The starting design is a nanobody with this sequence: QVQLQESGGGLVQPGGSLRLSCAASGFTFSDYLMSWVRQAPEKGLEWVSTINANGDDTYYKDSVKGRFTVSRDNAKNTLYLQMNSLKPEDAAQYYCARIGGDKSGYGSLLSALRGQGTQVTVSS

Its target is ubiquitin-related modifier 1: MAAPLSVEVEFGGGAELLFDGIKKHRVTLPGQEEPWDIRNLLIWIKKNLLKERPELFIQGDSVRPGILVLINDADWELLGELDYQLQDQDSVLFISTLHGG

The two are predicted to dock like this:
């Protein structure tokens, strides 16, 4: 069983409104047999942090289109997106582009 | 039709300052989240900063926090990056990027619309 991970999750661009207006969250992910990846982090966030309107953050097993995802200041597309395996002290930033045209 | 044009780059000494501008045309600038990204030789695109559509929410790469300030003037369709206390590792081609929007689908730095860029060189 892997040790628990401590990661920082930040929501911006209006996404923080879905989380009681709280931008930064220090998250302790419990130990489990499989490594934590972004897919599992999103499930955890939905269950434990998301307060309302899940369709504005989650679509299917991923973030809603129009949410920028940065892992340790890098675009998650460079790192494997949903399959990126989290490491202790990682920082994940979700920036919504919910402003409509 | 849609265009982004960066300017304001140049050569500065370490500790110096530059102010980058990005002129936008062909789209409703005030509807879009905008980012600055940069690319040094033989490196991939690196995220620097992001600002929301109305300009009141900003995000920075850790290594530039406290030194760089992103801003925008939606009446002039212009994005800015004030760069202070420049370091050799900040040397790169800097691009502004239009991030996402309903018509484009996903927000992505790698596929974002960018201009030609402006070169920042930091040397003694």
């Amino acid at each position: 069983m892997a040790a628990p991970l401590s990661v920082e999750v930040e929501f911006g661009g209006g996404a923080e409104l879905l989380f009681d207006g709280i931008k930064k969250h220090r998250v302790t992910l419990p130990g489990q047999e499989e490594p934590w990846d972004i897919r599992n982090l999103l499930i955890w966030i939905k269950k434990n942090l998301l307060k309302e309107r899940p369709e504005l953050f989650i679509q299917g097993d991923s973030v809603r289109p129009g949410i920028l995802v940065l892992i340790n200041d890098a675009d998650w597309e460079l790192l494997g997106e949903l399959d990126y395996q989290l490491q202790d002290q990682d920082s994940v930033l979700f920036i919504s582009t919910l402003h409509g045209g | 039709q849609v265009q982004l044009q960066e300017s304001g780059g140049g050569l500065v000494q370490p500790g110096g300052s530059l102010r980058l501008s990005c002129a936008a045309s062909g789209f409703t600038f005030s509807d879009y989240l905008m980012s600055w990204v940069r690319q040094a030789p033989e490196k991939g695109l690196e995220w620097v900063s992001t600002i929301n559509a109305n300009g009141d929410d900003t995000y920075y790469k850790d290594s530039v926090k406290g030194r760089f300030t992103v801003s925008r003037d939606n009446a002039k369709n212009t994005l800015y990056l004030q760069m202070n206390s420049l370091k050799p590792e900040d040397a790169a081609q800097y691009y502004c990027a239009r991030i996402g929007g309903d018509k484009s689908g996903y927000g992505s730095l790698l596929s974002a619309l960018r201009g030609q860029g402006t070169q920042v060189t930091v040397s003694s």

Every structure and binding outcome described here comes from computation, with no experiment behind it. Residues are numbered sequentially along each chain, not by an antibody scheme.

The binder's CDR2 lies against the target's strands, with Thr50 on target Ile95, Tyr59 across target Gly12, Leu93 and Ile95, and Asp57 salt-bridged to target Lys23. Framework Trp47 rests on target Leu70 and Asp73, while CDR1 meets target Thr97 and His99. CDR3 reaches from target Pro65 to the helix carrying Glu77 and Leu78. This is the first working design, and a mutant's edits carry forward only if they improve predicted binding.

The Ile99Phe and Leu110Arg mutant is scored against the working design, and its predicted binding is judged worse. Phe99 fills space beside target Ile67, Leu68 and Thr97, where isoleucine only grazed Thr97. Arg110 stays on target Leu78 but loses leucine's packing against Glu77, and it forms no salt bridge despite the opposite charges. Either edit could be responsible.

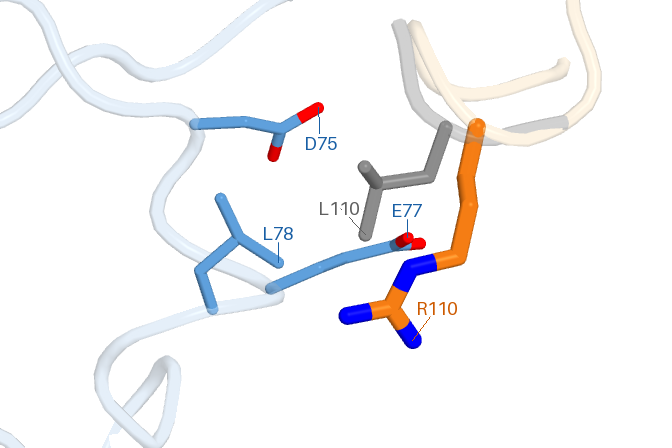
Leu110Arg beside target Asp75, Glu77 and Leu78, with the old side chain gray, the new one orange and target residues blue. Dashes in these pictures mark polar contacts in a single prediction; the discussion ignores those that don't recur across predictions.

Scoring Ser30Asn with Tyr106Asp gives a neutral prediction. Binder position 30, in CDR1, has no lasting contact either way. In CDR3, Asp106 gives up the ring's contact with target Pro65 and only brushes Gly66, which suggests that the ring contributes little in this pose.

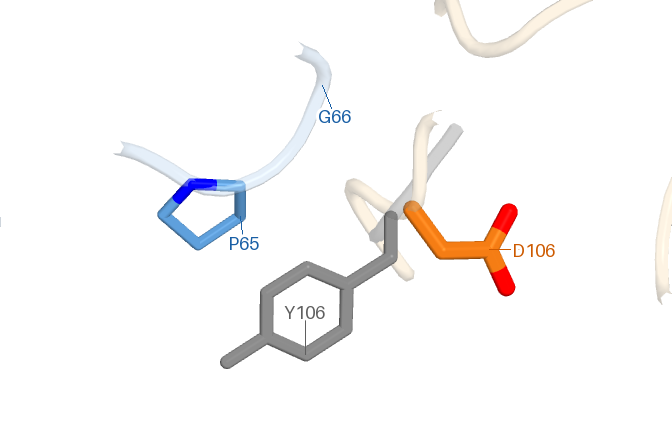
Tyr106Asp near target Pro65 and Gly66.

Leu33Gln seemingly has lower affinity than the working design, as modelled. The CDR1 leucine rests on target Thr97, whereas glutamine skims Gly13, Ile95, Ser96 and Thr97. An amide is costly to strip of water, and this one apparently finds no hydrogen bond in return.

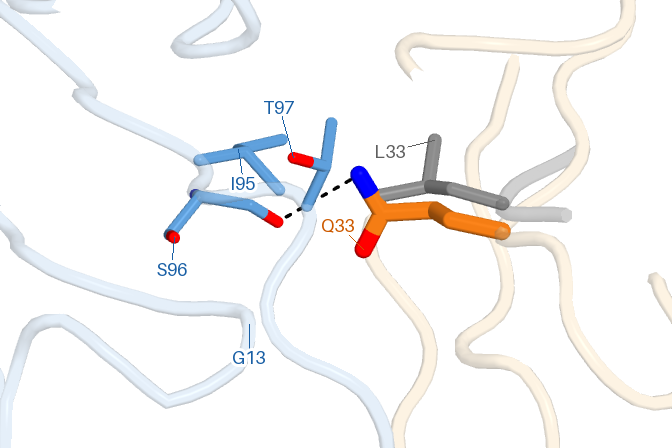
Leu33Gln among target Gly13, Ile95, Ser96 and Thr97.

Set against the working design, the Tyr106Ser and Ser108Asn mutant is judged about equivalent in predicted binding. Ser106 lets go of target Pro65, while Asn108 preserves the hydrogen bond to target Glu77 and adds some packing there. Serine and asparagine can both donate a hydrogen bond to a carboxylate, which may explain the tolerance.

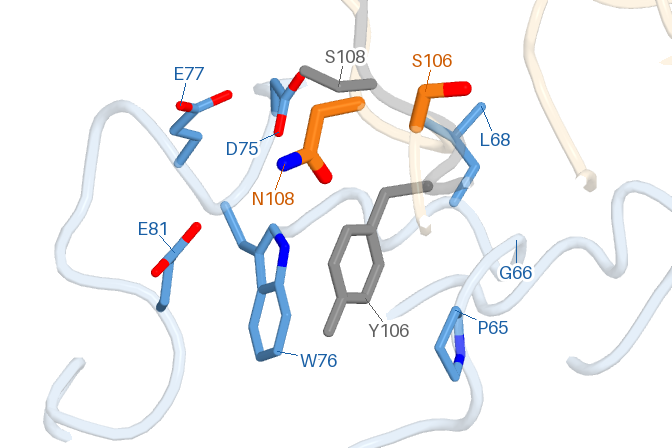
Ser108Asn and Tyr106Ser with target residues including Pro65 and Glu77.

For Leu33Met with Leu110Trp, the computed verdict is a loss. Met33 reaches target Ile95 as well as Thr97, but Trp110 holds only target Leu78 and leaves Glu77. Arg110 lost the same contact, hinting that leucine fits this helix better than larger residues do, though neither replacement is tested alone.

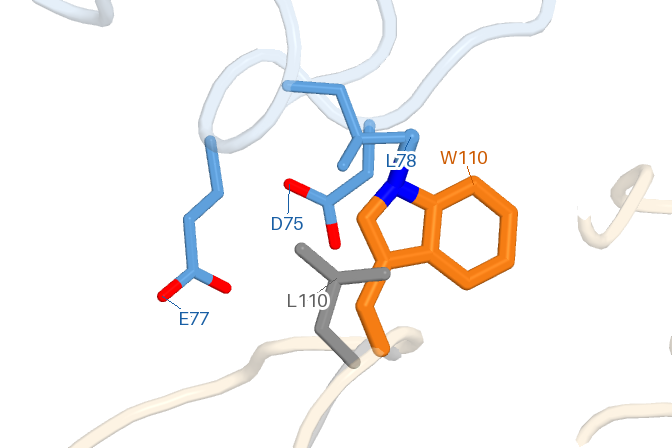
Leu110Trp beside target Asp75, Glu77 and Leu78.

With Thr50Tyr and Ala53Tyr, predicted affinity appears far lower than the working design's. The mutant cannot be placed reliably on the target, so its contacts are unknown. Within CDR2, Thr50 already touches target Ile95 while Ala53 has no steady partner, so crowding at position 50 is a plausible but unproven cause.

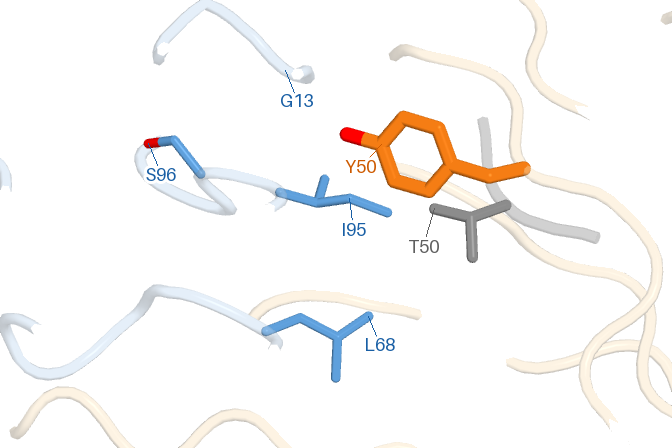
Thr50Tyr with target Gly13, Leu68, Ile95 and Ser96.

The Ala53Pro and Gly107Ala mutant is compared with the working design, and its binding is predicted to be better. Pro53 only grazes target His99, while the added methyl of Ala107 turns a loose approach to target Gly66, Ile67 and Leu68 into packing. Both edits also restrict the backbone, which may lower the cost of ordering their loops. The credit cannot be divided, and both carry forward.

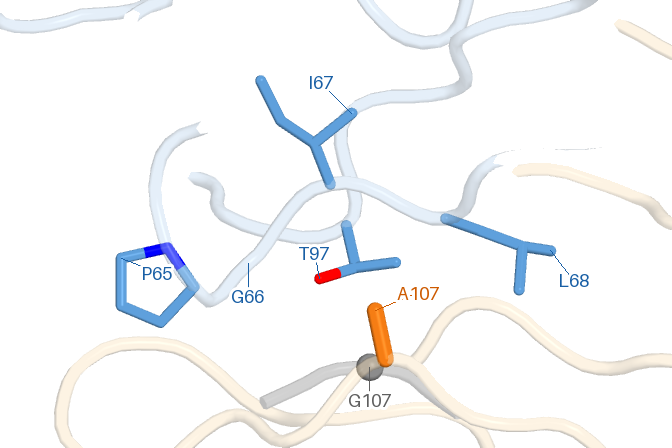
Gly107Ala with target Pro65, Gly66, Ile67, Leu68 and Thr97.

Tyr59His is scored, and the predicted effect is neutral. Histidine stays against target Leu93 and Ile95 but loses tyrosine's contact with Gly12 and its hydrogen bond to the Gly13 backbone. A smaller ring seems to cover this hydrophobic strand surface adequately.

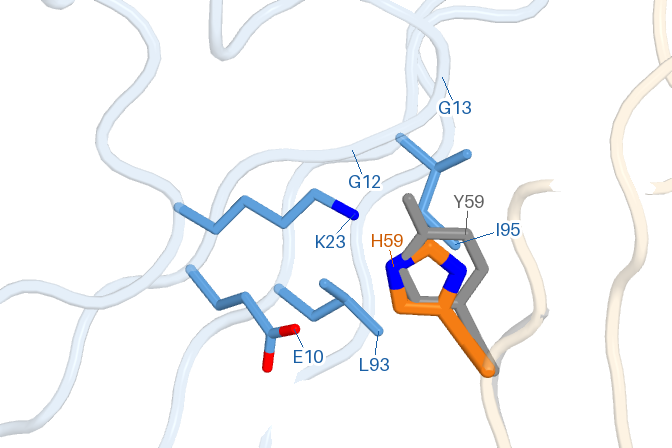
Tyr59His near target Gly12, Gly13, Leu93 and Ile95.

Tyr59Val with Asp102Asn seemingly lowers the modelled affinity. Of tyrosine's partners, Val59 retains only target Leu93, which binder Trp47 now also touches. In CDR3, Asn102 loses a faint contact with target Leu98. Valine may be too short to span the strand surface, although the second edit could contribute.

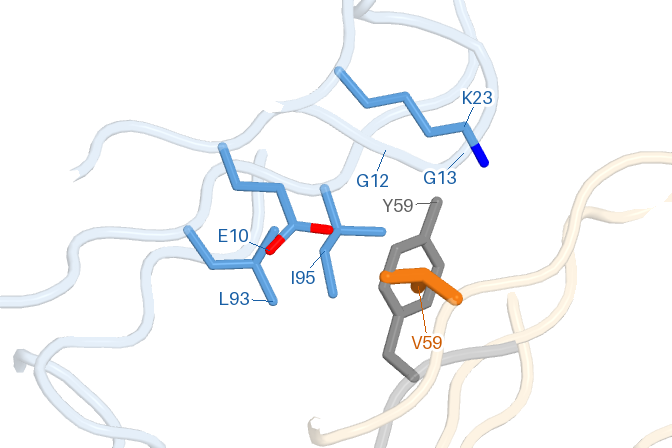
Tyr59Val near target Gly12, Gly13, Leu93 and Ile95.

Leu33Gln is scored again, now against the working design carrying Pro53 and Ala107, and its predicted binding is worse. Here leucine lies against both target Ile95 and Thr97, and glutamine keeps only Thr97. The same result in two backgrounds strengthens the case against an amide at this spot.

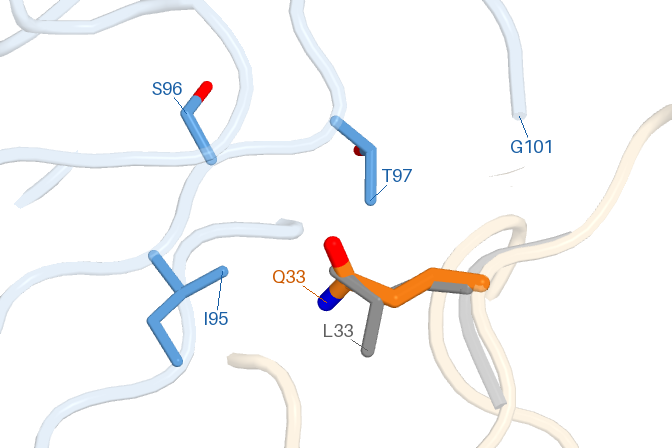
Leu33Gln beside target Ile95, Ser96 and Thr97.

The computed verdict on Pro53His with Leu109Asn is a large loss. His53 gains packing and a hydrogen bond with target His99. Asn109, however, surrenders leucine's packing against target Leu68 and Asp75, along with the bond from its own backbone to Asp75. Other contacts rearrange, and binder Ser108 loses its hydrogen bond to target Glu77. Putting a polar group against a hydrophobic leucine plausibly unsettles this stretch of CDR3.

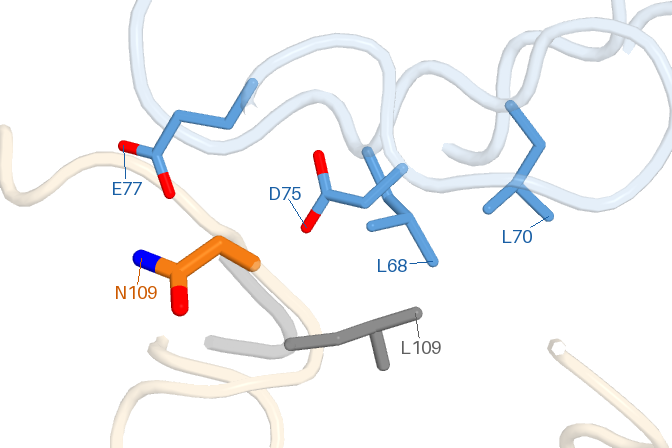
Leu109Asn among target Leu68, Leu70, Asp75 and Glu77.

Gly105Arg appears to have higher predicted affinity than the working design. Glycine merely brushed target Pro65 and Gly66, whereas arginine forms a salt bridge with target Glu77 and a backbone-to-backbone hydrogen bond with Gly66. It probably helps by tying CDR3 to both the acidic helix and the neighboring loop. This gain belongs to a single edit, which joins the working design.

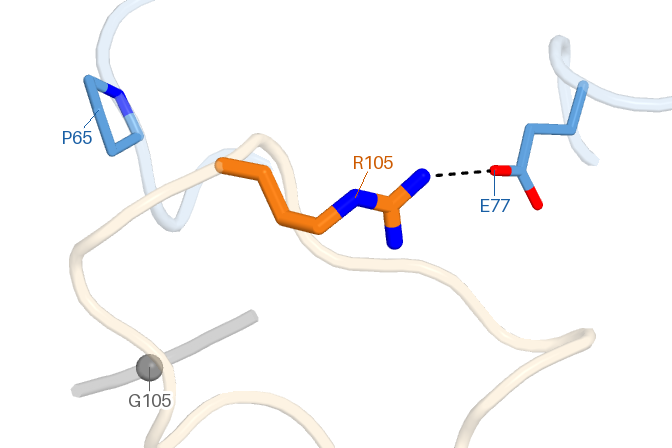
Gly105Arg with target Pro65 and Glu77, the old binder laid onto the new pose.

Weighed against the working design, the Thr50Asp and Ser104Thr mutant is predicted to bind far worse. The contacts do not explain this, since binder position 50 still meets target Ile95 and position 104 still grazes target Pro65. One possibility is the cost of burying a carboxylate against a hydrophobic side chain.

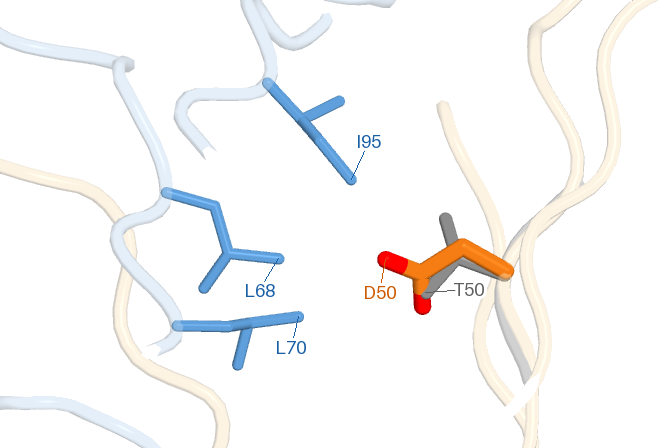
Thr50Asp beside target Leu68, Leu70 and Ile95.

Scoring Tyr59Ile with Ser108Arg returns a predicted loss. Ile59 keeps target Gly12 and Ile95 but loses Leu93 and the bond to Gly13. Arg108 forms salt bridges with target Glu77 and Glu81, while binder Arg105 loses its own bridge to Glu77 and framework contacts around target Asp73 shift. The arginines may be competing, so a new salt bridge need not be a net benefit.

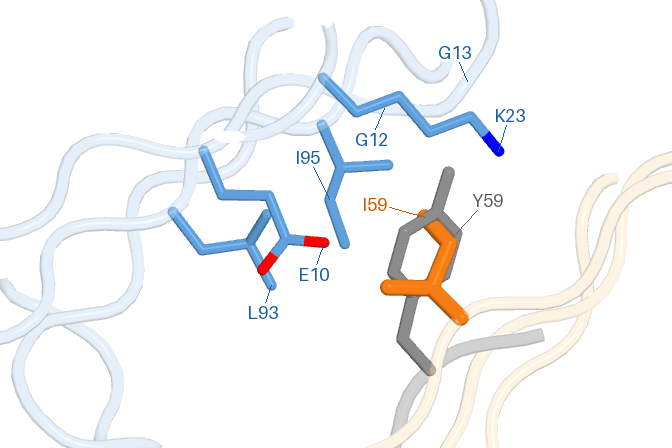
Tyr59Ile near target Gly12, Gly13, Leu93 and Ile95.

With Tyr106Arg and Ala107Leu, modelled affinity seems lower. In the current working design, Tyr106 has moved onto target Trp76, Glu77 and Glu81 and hydrogen-bonds to both glutamates. Arg106 replaces all this with a salt bridge to Glu81. Leu107 adds packing, but its backbone bond switches from target Ile67 to Pro65, and binder Arg105 loses its links to target Gly66 and Glu77. Disturbing that neighbor may be part of the cost.

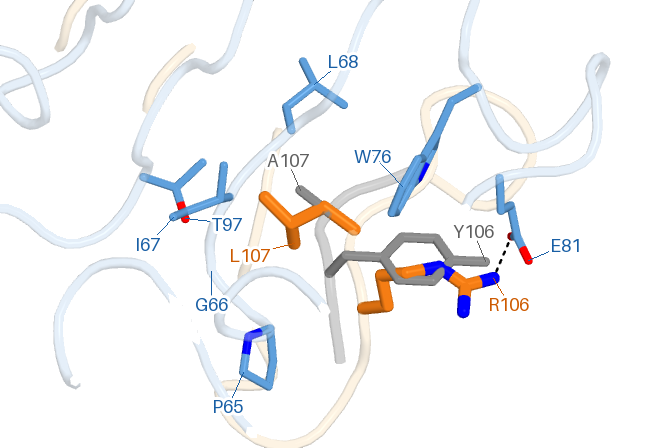
Tyr106Arg and Ala107Leu with target residues including Pro65, Leu68, Trp76 and Glu81.

The Tyr106Lys and Ala107Trp mutant is scored against the working design, and its predicted binding is about equivalent. Lys106 pairs with target Glu77 and Glu81, and Trp107 spreads over target Gly66, Ile67, Leu68 and Ser96. Binder Pro53 and Lys103 pick up target Thr97, while Arg105 loses its salt bridge. Gains and losses appear to cancel, so bulk at position 107 can be accommodated.

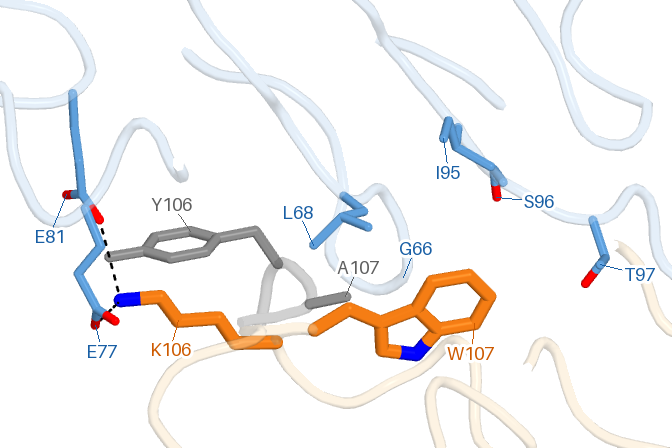
Tyr106Lys and Ala107Trp with target residues including Leu68, Glu77, Glu81 and Ser96.

For Leu33Ser with Ile99Met, the computed verdict is a gain. Ser33 keeps target Thr97 but releases Ile95, while Met99 in CDR3 settles onto target Leu68 and Thr97, which isoleucine hardly reached. Binder Asp57 regains a hydrogen bond to the target Gly13 backbone and Tyr59 adds one to target Lys23, though Tyr106 loses its bond to target Glu77. Flexible methionine may fit better with a small residue at position 33, but neither edit is isolated. Both carry forward.

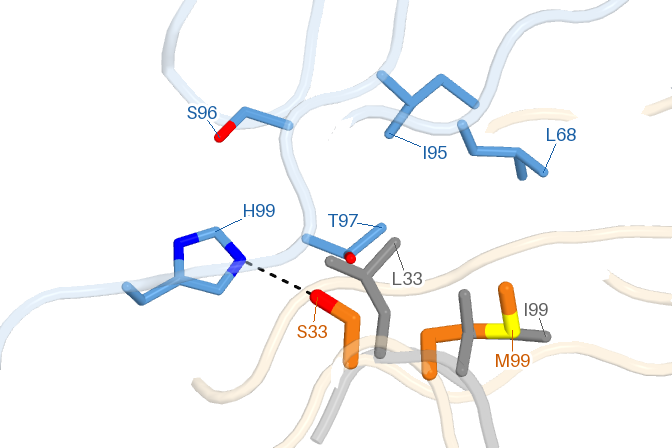
Leu33Ser and Ile99Met with target Leu68, Ile95, Ser96, Thr97 and His99.

Tyr59Met seemingly leaves predicted affinity about the same. Methionine lies over target Gly12, Gly13 and Ile95 without tyrosine's hydrogen bonds, and binder Trp47 takes over the contact with target Leu93. As with histidine, covering this surface seems to matter more than having the hydroxyl.

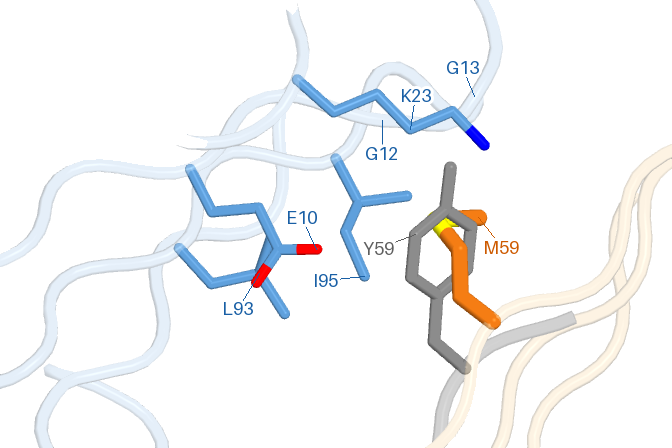
Tyr59Met near target Gly12, Gly13, Lys23, Leu93 and Ile95.

Compared with the working design, the Leu109Lys and Leu110Arg mutant is judged far worse in predicted binding. No dependable arrangement of the complex emerges, so there are no new contacts to read. The leucines had covered target Leu68, Asp75, Glu77 and Leu78, and positive charge probably cannot replace that fit, even beside acidic residues.

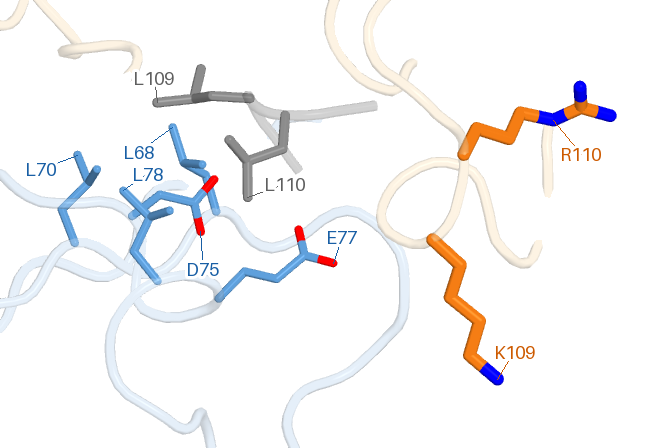
Leu109Lys and Leu110Arg laid onto the earlier design's pose, with target Leu68, Leu70, Asp75, Glu77 and Leu78.

The best design overall carries Leu33Ser, Ala53Pro, Ile99Met, Gly105Arg and Gly107Ala. Its interface is modelled with confidence, and it is predicted to bind far better than the starting design.

Its sequence is: QVQLQESGGGLVQPGGSLRLSCAASGFTFSDYSMSWVRQAPEKGLEWVSTINPNGDDTYYKDSVKGRFTVSRDNAKNTLYLQMNSLKPEDAAQYYCARMGGDKSRYASLLSALRGQGTQVTVSS

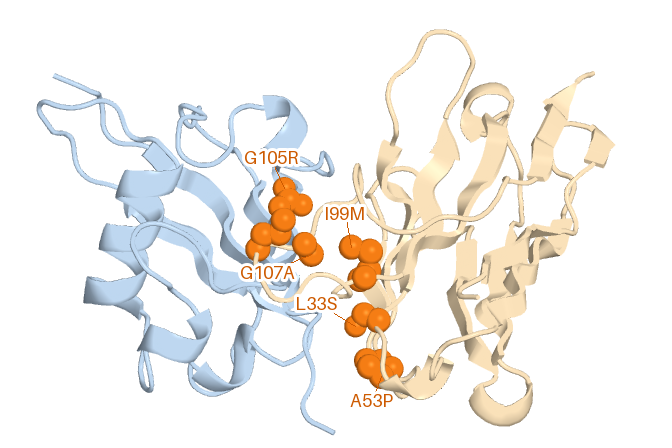
The whole final complex, with the target pale blue, the binder pale orange and side chains that differ from the start as orange spheres.

The predictions favor a binder that covers the target's hydrophobic strand residues, Leu68, Leu70, Leu93 and Ile95, and offers well-placed polar partners to target Glu77 and Glu81. In CDR3, that means arginine at 105, a small hydrogen-bond donor at 108 and leucines at 109 and 110, with Tyr106 against the helix. Ala107 is favored together with Pro53, and Met99 together with Ser33. On the strands, framework Trp47 is joined by a small, uncharged threonine at 50 and by tyrosine, histidine or methionine at 59.

The clearest thing to avoid in the binder is glutamine at 33. With less certainty, because these edits came in pairs, the predictions also disfavor bulk or negative charge at 50, beta-branched residues at 59, polar or charged residues at 109, larger residues at 110, and nearby edits that cost Arg105 its contacts without enough in return.